Researcher: The target is a HEAT repeat domain-containing protein from Planococcaceae: MDGQQLFFTTLRDWTPQDEATVLKMDYEARARVAKTIACAGLLIDLSLDQHTIVRESVAQNKNTPMRTLRRLAEEDLSSSVKQAAQRTLSSLI

The starting minibinder is: SEKELEKLAKKLYEESIKKYKSARDYVENLPSDKDDEELKEKLEKLPLSEYQIDKVIRFVRMFYRKGYAKSQEIVKKLQ

Structure prediction before any mutation:
Amino acid sequence: MDGQQLFFTTLRDWTPQDEATVLKMDYEARARVAKTIACAGLLIDLSLDQHTIVRESVAQNKNTPMRTLRRLAEEDLSSSVKQAAQRTLSSLI
Amino acid sequence: SEKELEKLAKKLYEESIKKYKSARDYVENLPSDKDDEELKEKLEKLPLSEYQIDKVIRFVRMFYRKGYAKSQEIVKKLQ
């Protein structure tokens, strides 16, 4: 049952309940989810997370809306998040 | 301010759910990509920064999650 442990990292169509579950996880789990999901709305929410590692994971995800990646690259308080977003934006040219 | 952004998000949320006829309709017919595109288009016409837009989207989605949980409770009680 490999997929059950990765359930939230591979979902593409998120229900409101799935999103609420992710948002209640600890920050390490939220960061893991942020790296792999395709849900634009959840990625936008996680891009505003108080934990830098979560925002950095969002910045590394190519599915993050380009507008949100640009905001992270230009405005995030963390240099590591800014740099991750800049790298991802460069890969999408 | 954040309170102003939340108020805007609540207004946008309330407009978007007018199409639902019941709690069951809400639970069974989650917003589509078309609904997300309409929200994004409305937000892009407003004089908001990128940060403010993302905060409004977060609030709208928060309202959807809360409405879904309430509607689910209603549907379960009818069973």

Modeller: All structures and binding outcomes here are computed, and would need experiments to confirm them.

Researcher: Does mutating the binder's Arg61 to Asp enhance binding?

Modeller: No, predicted binding falls sharply. Arg61 forms a salt bridge with target Glu19 and rests against target Gly41, while the variant has no reliable placement. A negative charge facing Glu19 probably repels it. The starting design remains the template, our best so far.

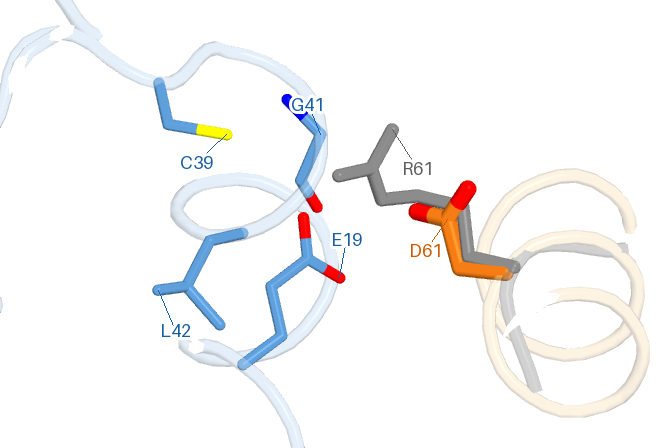
Arg61 to Asp, overlaid on the template pose, with the old side chain gray, the new one orange, and target residues including Glu19 and Gly41 blue. Only one of the repeated predictions is pictured each time, with dashes for its possible hydrogen bonds; the text follows the consensus of the predictions, so the two can differ.

Researcher: Do Glu50 to Tyr and Tyr51 to Glu together improve or worsen binding?

Modeller: They greatly worsen predicted binding, leaving the pose uncertain. Glu50 pairs with target Arg67, and Tyr51 lies against target Leu48 and Arg71. Disturbing either could be responsible.

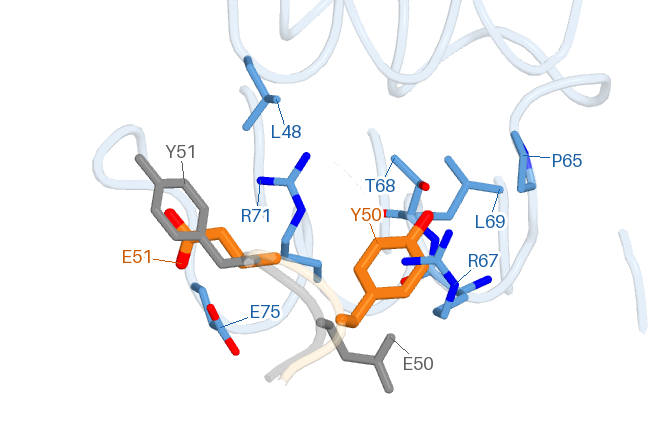
Glu50 to Tyr and Tyr51 to Glu, overlaid near target Leu48, Arg67 and Arg71.

Researcher: Is the binder worse after Glu50 to Asp and Arg58 to Ala?

Modeller: No, it is predicted to bind better, and becomes the template. Asp50 still touches target Arg67 and Arg71, without the salt bridge. Ala58 gives up a bridge to target Asp45 and a hydrogen bond to target Leu48's backbone. However, binder Arg61 now pairs with Asp45, and binder Arg65 reaches target Leu23. That rearrangement may help, though neither mutation can be credited alone.

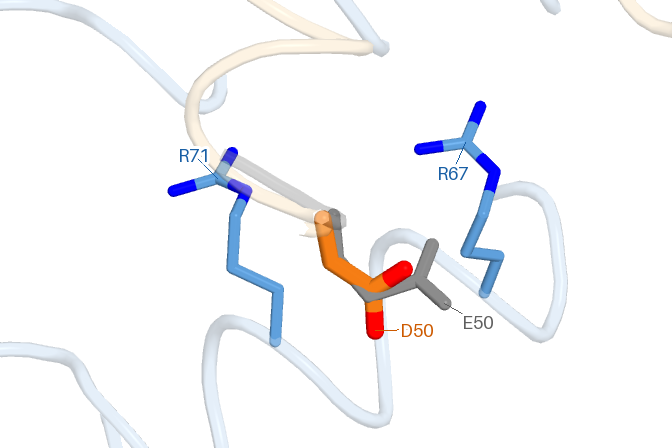
Glu50 to Asp beside target Arg67 and Arg71.

Researcher: Is Asp54 to His predicted to improve on the template?

Modeller: No, it is a large setback, with no dependable pose. Asp54 bridges target Arg67 and Arg71 and hydrogen-bonds to target Thr68. Histidine, bulkier and mostly neutral, presumably cannot sustain that network.

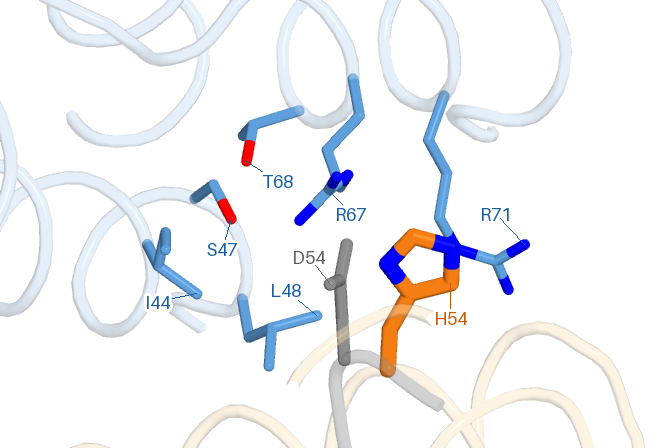
Asp54 to His among target Ile44, Arg67, Thr68 and Arg71.

Researcher: Does Lys40 to Asp enhance binding?

Modeller: Yes, predicted binding improves, and the mutation is kept. Lys40 has no lasting target contact, whereas Asp40 forms a salt bridge with target Arg67, as binder Glu44 now does too. Reversing the charge plausibly gives that arginine more favorable surroundings.

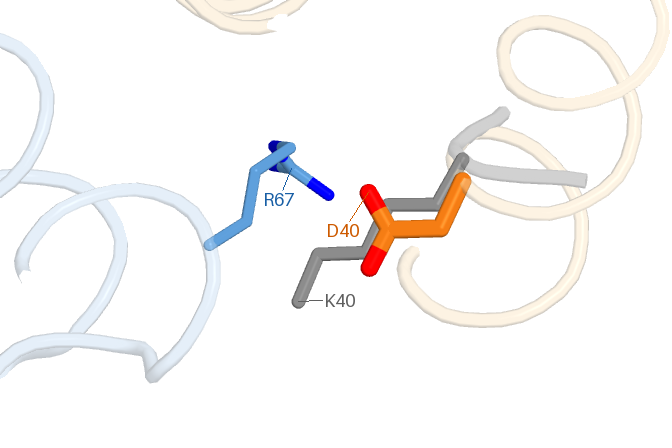
Lys40 to Asp beside target Arg67.

Researcher: On this template, does Arg61 to Asp improve or worsen binding?

Modeller: It again worsens predicted binding severely, and no clear pose emerges. Arg61 here bridges both target Glu19 and Asp45, so aspartate would likely face two like charges.

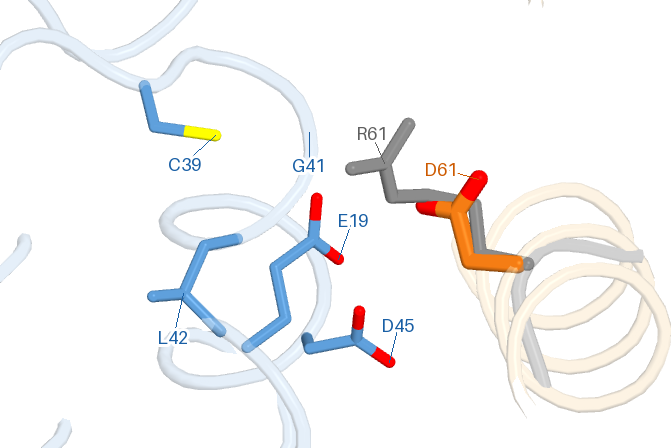
Arg61 to Asp, overlaid near target Glu19, Gly41 and Asp45.

Researcher: Is the binder worse with Leu30 to Pro plus Arg61 to Asp?

Modeller: Yes, it is predicted to be far worse, and cannot be placed reliably. Leu30, in a binder loop, touches target Pro16. Asp61 is already very damaging alone, so this step says little about the proline.

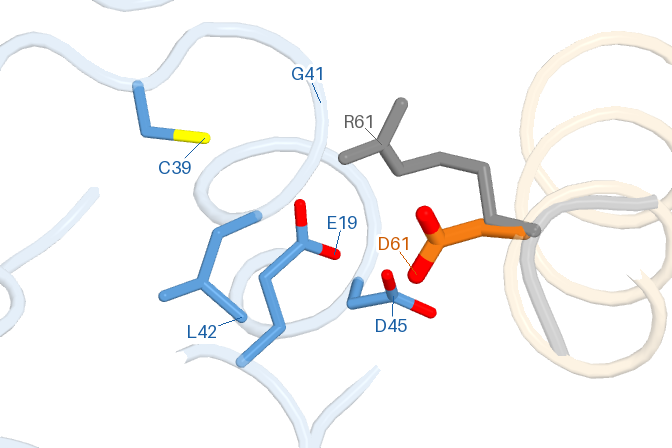
Arg61 to Asp from this pair, overlaid near target Glu19 and Asp45.

Researcher: Would Arg61 to Lys be an improvement?

Modeller: No, modelled binding is weaker. Lysine keeps the bridge to target Glu19 but loses the one to target Asp45 and the hydrogen bond to target Gly41's backbone. Arginine's broad, branched tip apparently reaches more partners.

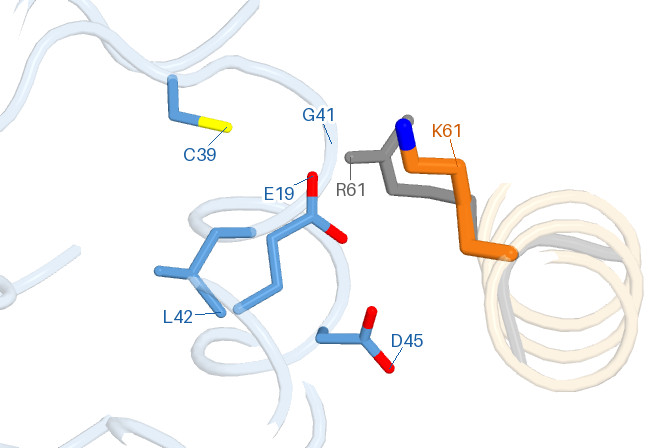
Arg61 to Lys beside target Glu19, Gly41 and Asp45.

Researcher: Does Gln72 to Leu enhance binding?

Modeller: No, predicted binding is about the same, so Gln72 stays. Both side chains only graze target Gln17, which suggests this position contributes little.

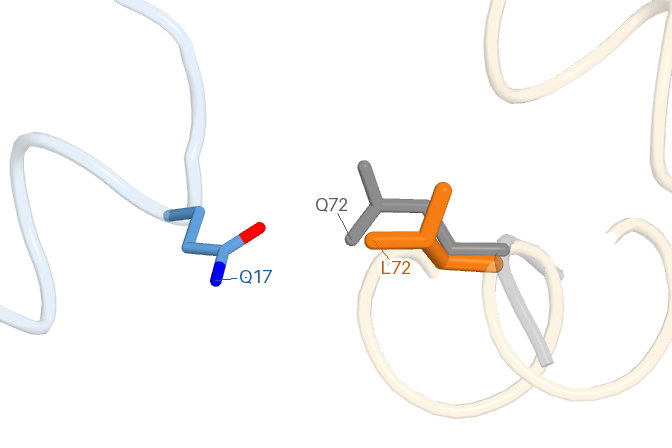
Gln72 to Leu beside target Gln17.

Researcher: Do Tyr51 to Trp and Arg61 to Leu help or hurt?

Modeller: They hurt predicted binding badly, leaving no trustworthy pose. Leucine cannot make Arg61's salt bridges, and tryptophan may fit poorly against target Leu48 and Arg71. This step cannot separate those effects.

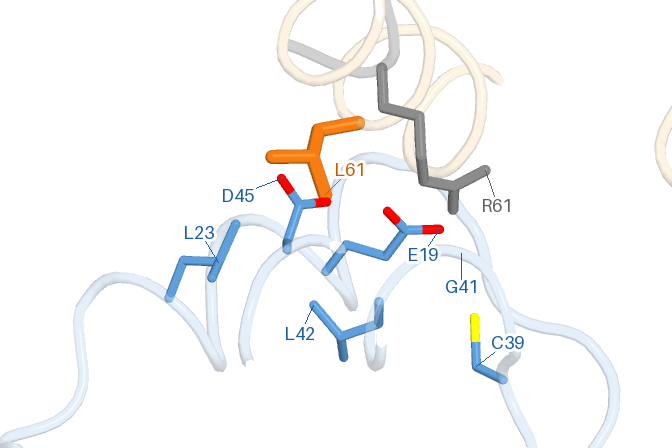
Arg61 to Leu, overlaid near target Glu19, Gly41 and Asp45.

Researcher: Is the binder worse after Leu30 to Pro alone?

Modeller: No, it is expected to bind better, and Pro30 joins the template. Both residues touch target Pro16, and binder Arg65 loses its bridge to target Glu19, so the contacts don't explain the gain. Proline may stiffen the loop usefully.

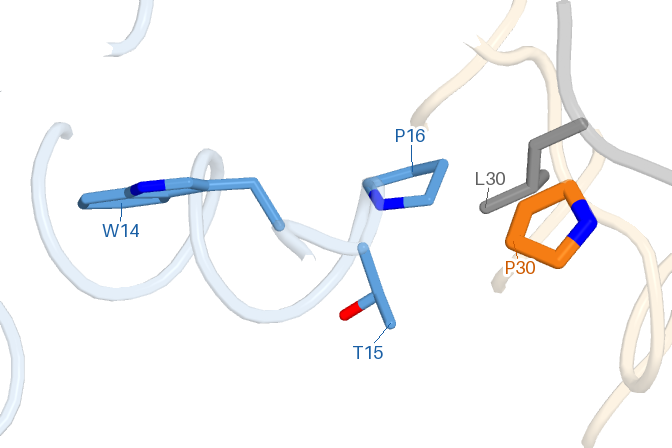
Leu30 to Pro beside target Trp14, Thr15 and Pro16.

Researcher: Is Arg61 to Met predicted to be an improvement?

Modeller: No, a step backward. Methionine still lies against target Gly41 but cannot form the salt bridge with target Glu19. Binder Arg65 regains its own bridge there, apparently without making up the loss.

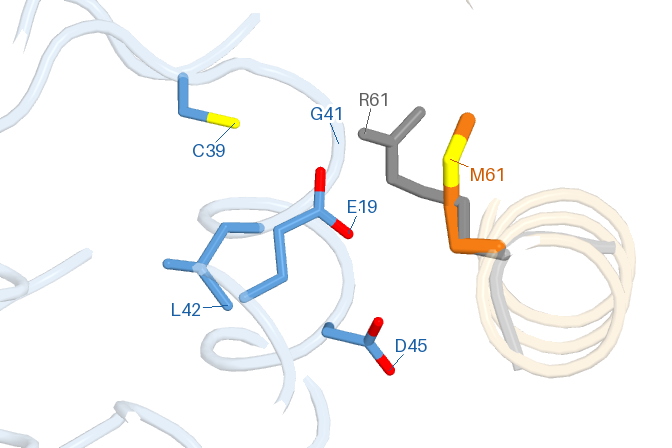
Arg61 to Met beside target Glu19 and Gly41.

Researcher: Do Asp54 to Pro and Tyr68 to Gln enhance binding?

Modeller: No, computed binding drops steeply, and the pose is unresolved. Proline removes the charge facing target Arg67 and Arg71 and may distort the binder's fourth helix. Glutamine removes the ring lying against target Pro16 and Gln17. Either could matter.

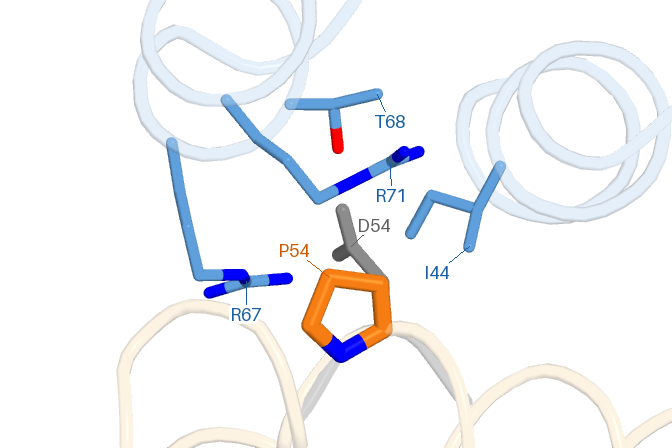
Asp54 to Pro, overlaid near target Arg67, Thr68 and Arg71.

Researcher: Does Tyr68 to Lys improve or worsen binding?

Modeller: It greatly worsens predicted binding. Lysine touches target Pro16 but no longer Gln17, and binder Pro30 loses its contact with Pro16. Tyrosine's flat ring probably covers this patch better than a flexible, charged chain.

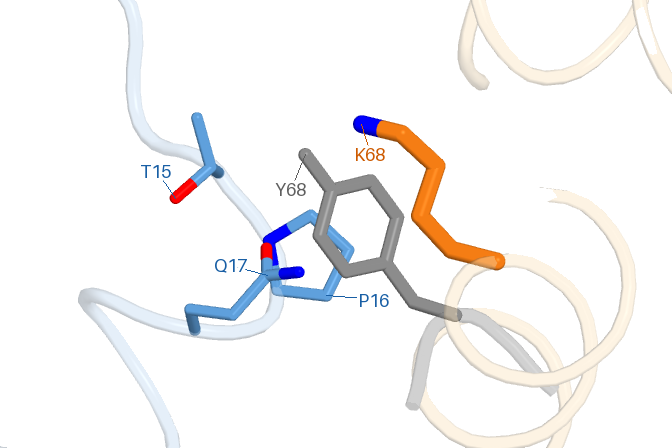
Tyr68 to Lys beside target Thr15, Pro16 and Gln17.

Researcher: Is the binder worse after Asp36 to Val and Arg61 to Thr?

Modeller: No, it is predicted to bind better, and both are carried forward. Thr61 loses the bridge to target Glu19 and only skims the surface. But Val36, in the third helix, settles against target Gly41, whereas Asp36 has no stable contact. Binder Asp33 also gains a hydrogen bond to target Ala40's backbone. A smaller residue at 61 may let that helix approach, though neither mutation is tested alone.

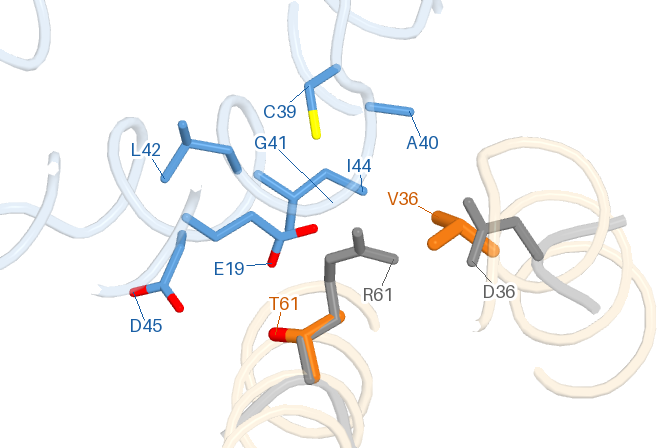
Asp36 to Val and Arg61 to Thr near target Glu19, Ala40 and Gly41.

Researcher: Would Asp50 to Trp improve on this template?

Modeller: No, it is a large predicted loss. Asp50 by now bridges target Arg67 and Arg70, despite sitting near target Glu75. Tryptophan lies against target Arg70, Arg71 and Glu74 but loses both bridges, suggesting that bulk cannot replace charge here.

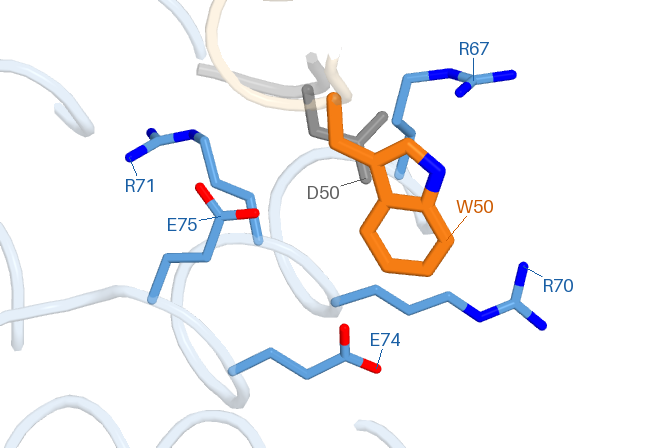
Asp50 to Trp among target Arg67, Arg70, Arg71 and Glu74.

Researcher: Do Lys55 to Leu and Arg65 to Pro enhance binding?

Modeller: No, modelled binding is much weaker. Leu55 retains little of Lys55's contact with target Leu48. Pro65 loses the bridges to target Glu19 and Asp45 and the contact with target Leu23, and may bend the helix. Each mutation's share is unknown.

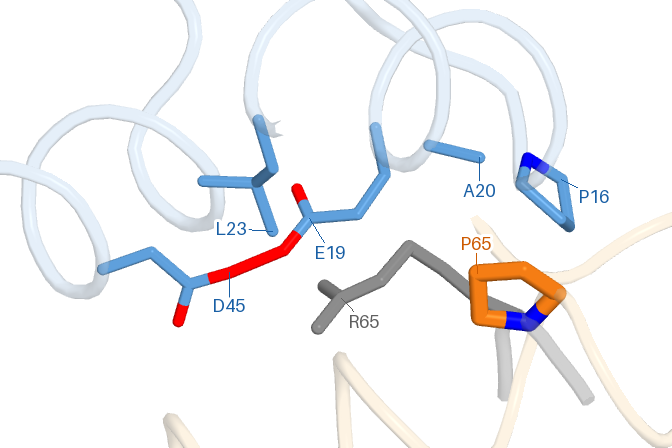
Arg65 to Pro near target Glu19, Leu23 and Asp45.

Researcher: Do Tyr51 to Trp and Ile53 to Asp improve or worsen binding?

Modeller: They worsen it greatly in the prediction, with no convincing pose. Tryptophan may crowd target Leu48 and Arg71, while aspartate removes Ile53's nonpolar surface against target Arg67. Neither effect is isolated.

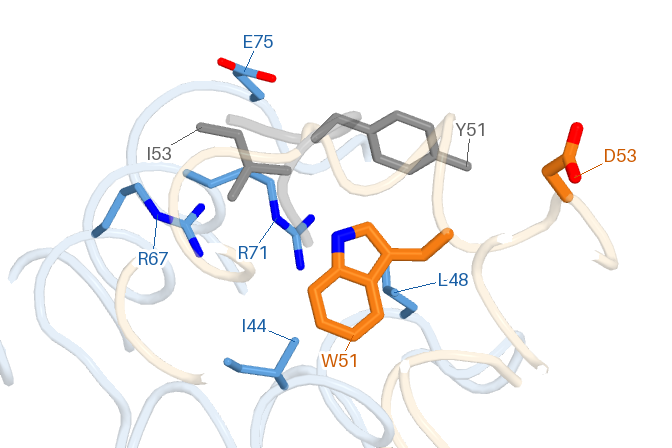
Tyr51 to Trp and Ile53 to Asp, overlaid near target Leu48, Arg67 and Arg71.

Researcher: Which design is best overall?

Modeller: The one combining Leu30 to Pro, Asp36 to Val, Lys40 to Asp, Glu50 to Asp, Arg58 to Ala and Arg61 to Thr. It is predicted to bind far better than the start, with a confidently modelled interface: SEKELEKLAKKLYEESIKKYKSARDYVENPPSDKDVEELDEKLEKLPLSDYQIDKVIAFVTMFYRKGYAKSQEIVKKLQ

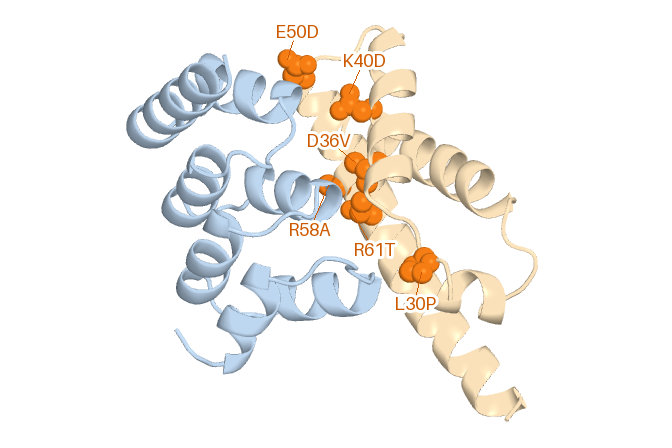
The final complex, with the target pale blue, the binder pale orange, and side chains that differ from the start as orange spheres.

Researcher: What does this target want from a binder?

Modeller: The predictions favor acidic side chains at binder positions 40, 44, 50 and 54, facing the target's cluster of Arg67, Arg70 and Arg71. Beside them, binder Tyr51, Ile53 and Ile57 supply packing, though none is tested singly. Toward the other end, the favored design keeps Arg65 paired with target Glu19 and Asp45, and sets Tyr68 and Pro30 against target Pro16.

At binder position 61, arginine outranks lysine, methionine and especially aspartate as single swaps, yet threonine combined with Val36 does better still. Ala58 is likewise favored alongside Asp50, so some salt bridges can be traded for other contacts.

The predictions argue against bulky replacements for binder Asp50 or Asp54, a negative charge at 61, lysine at 68 and, less certainly, proline within the fourth helix.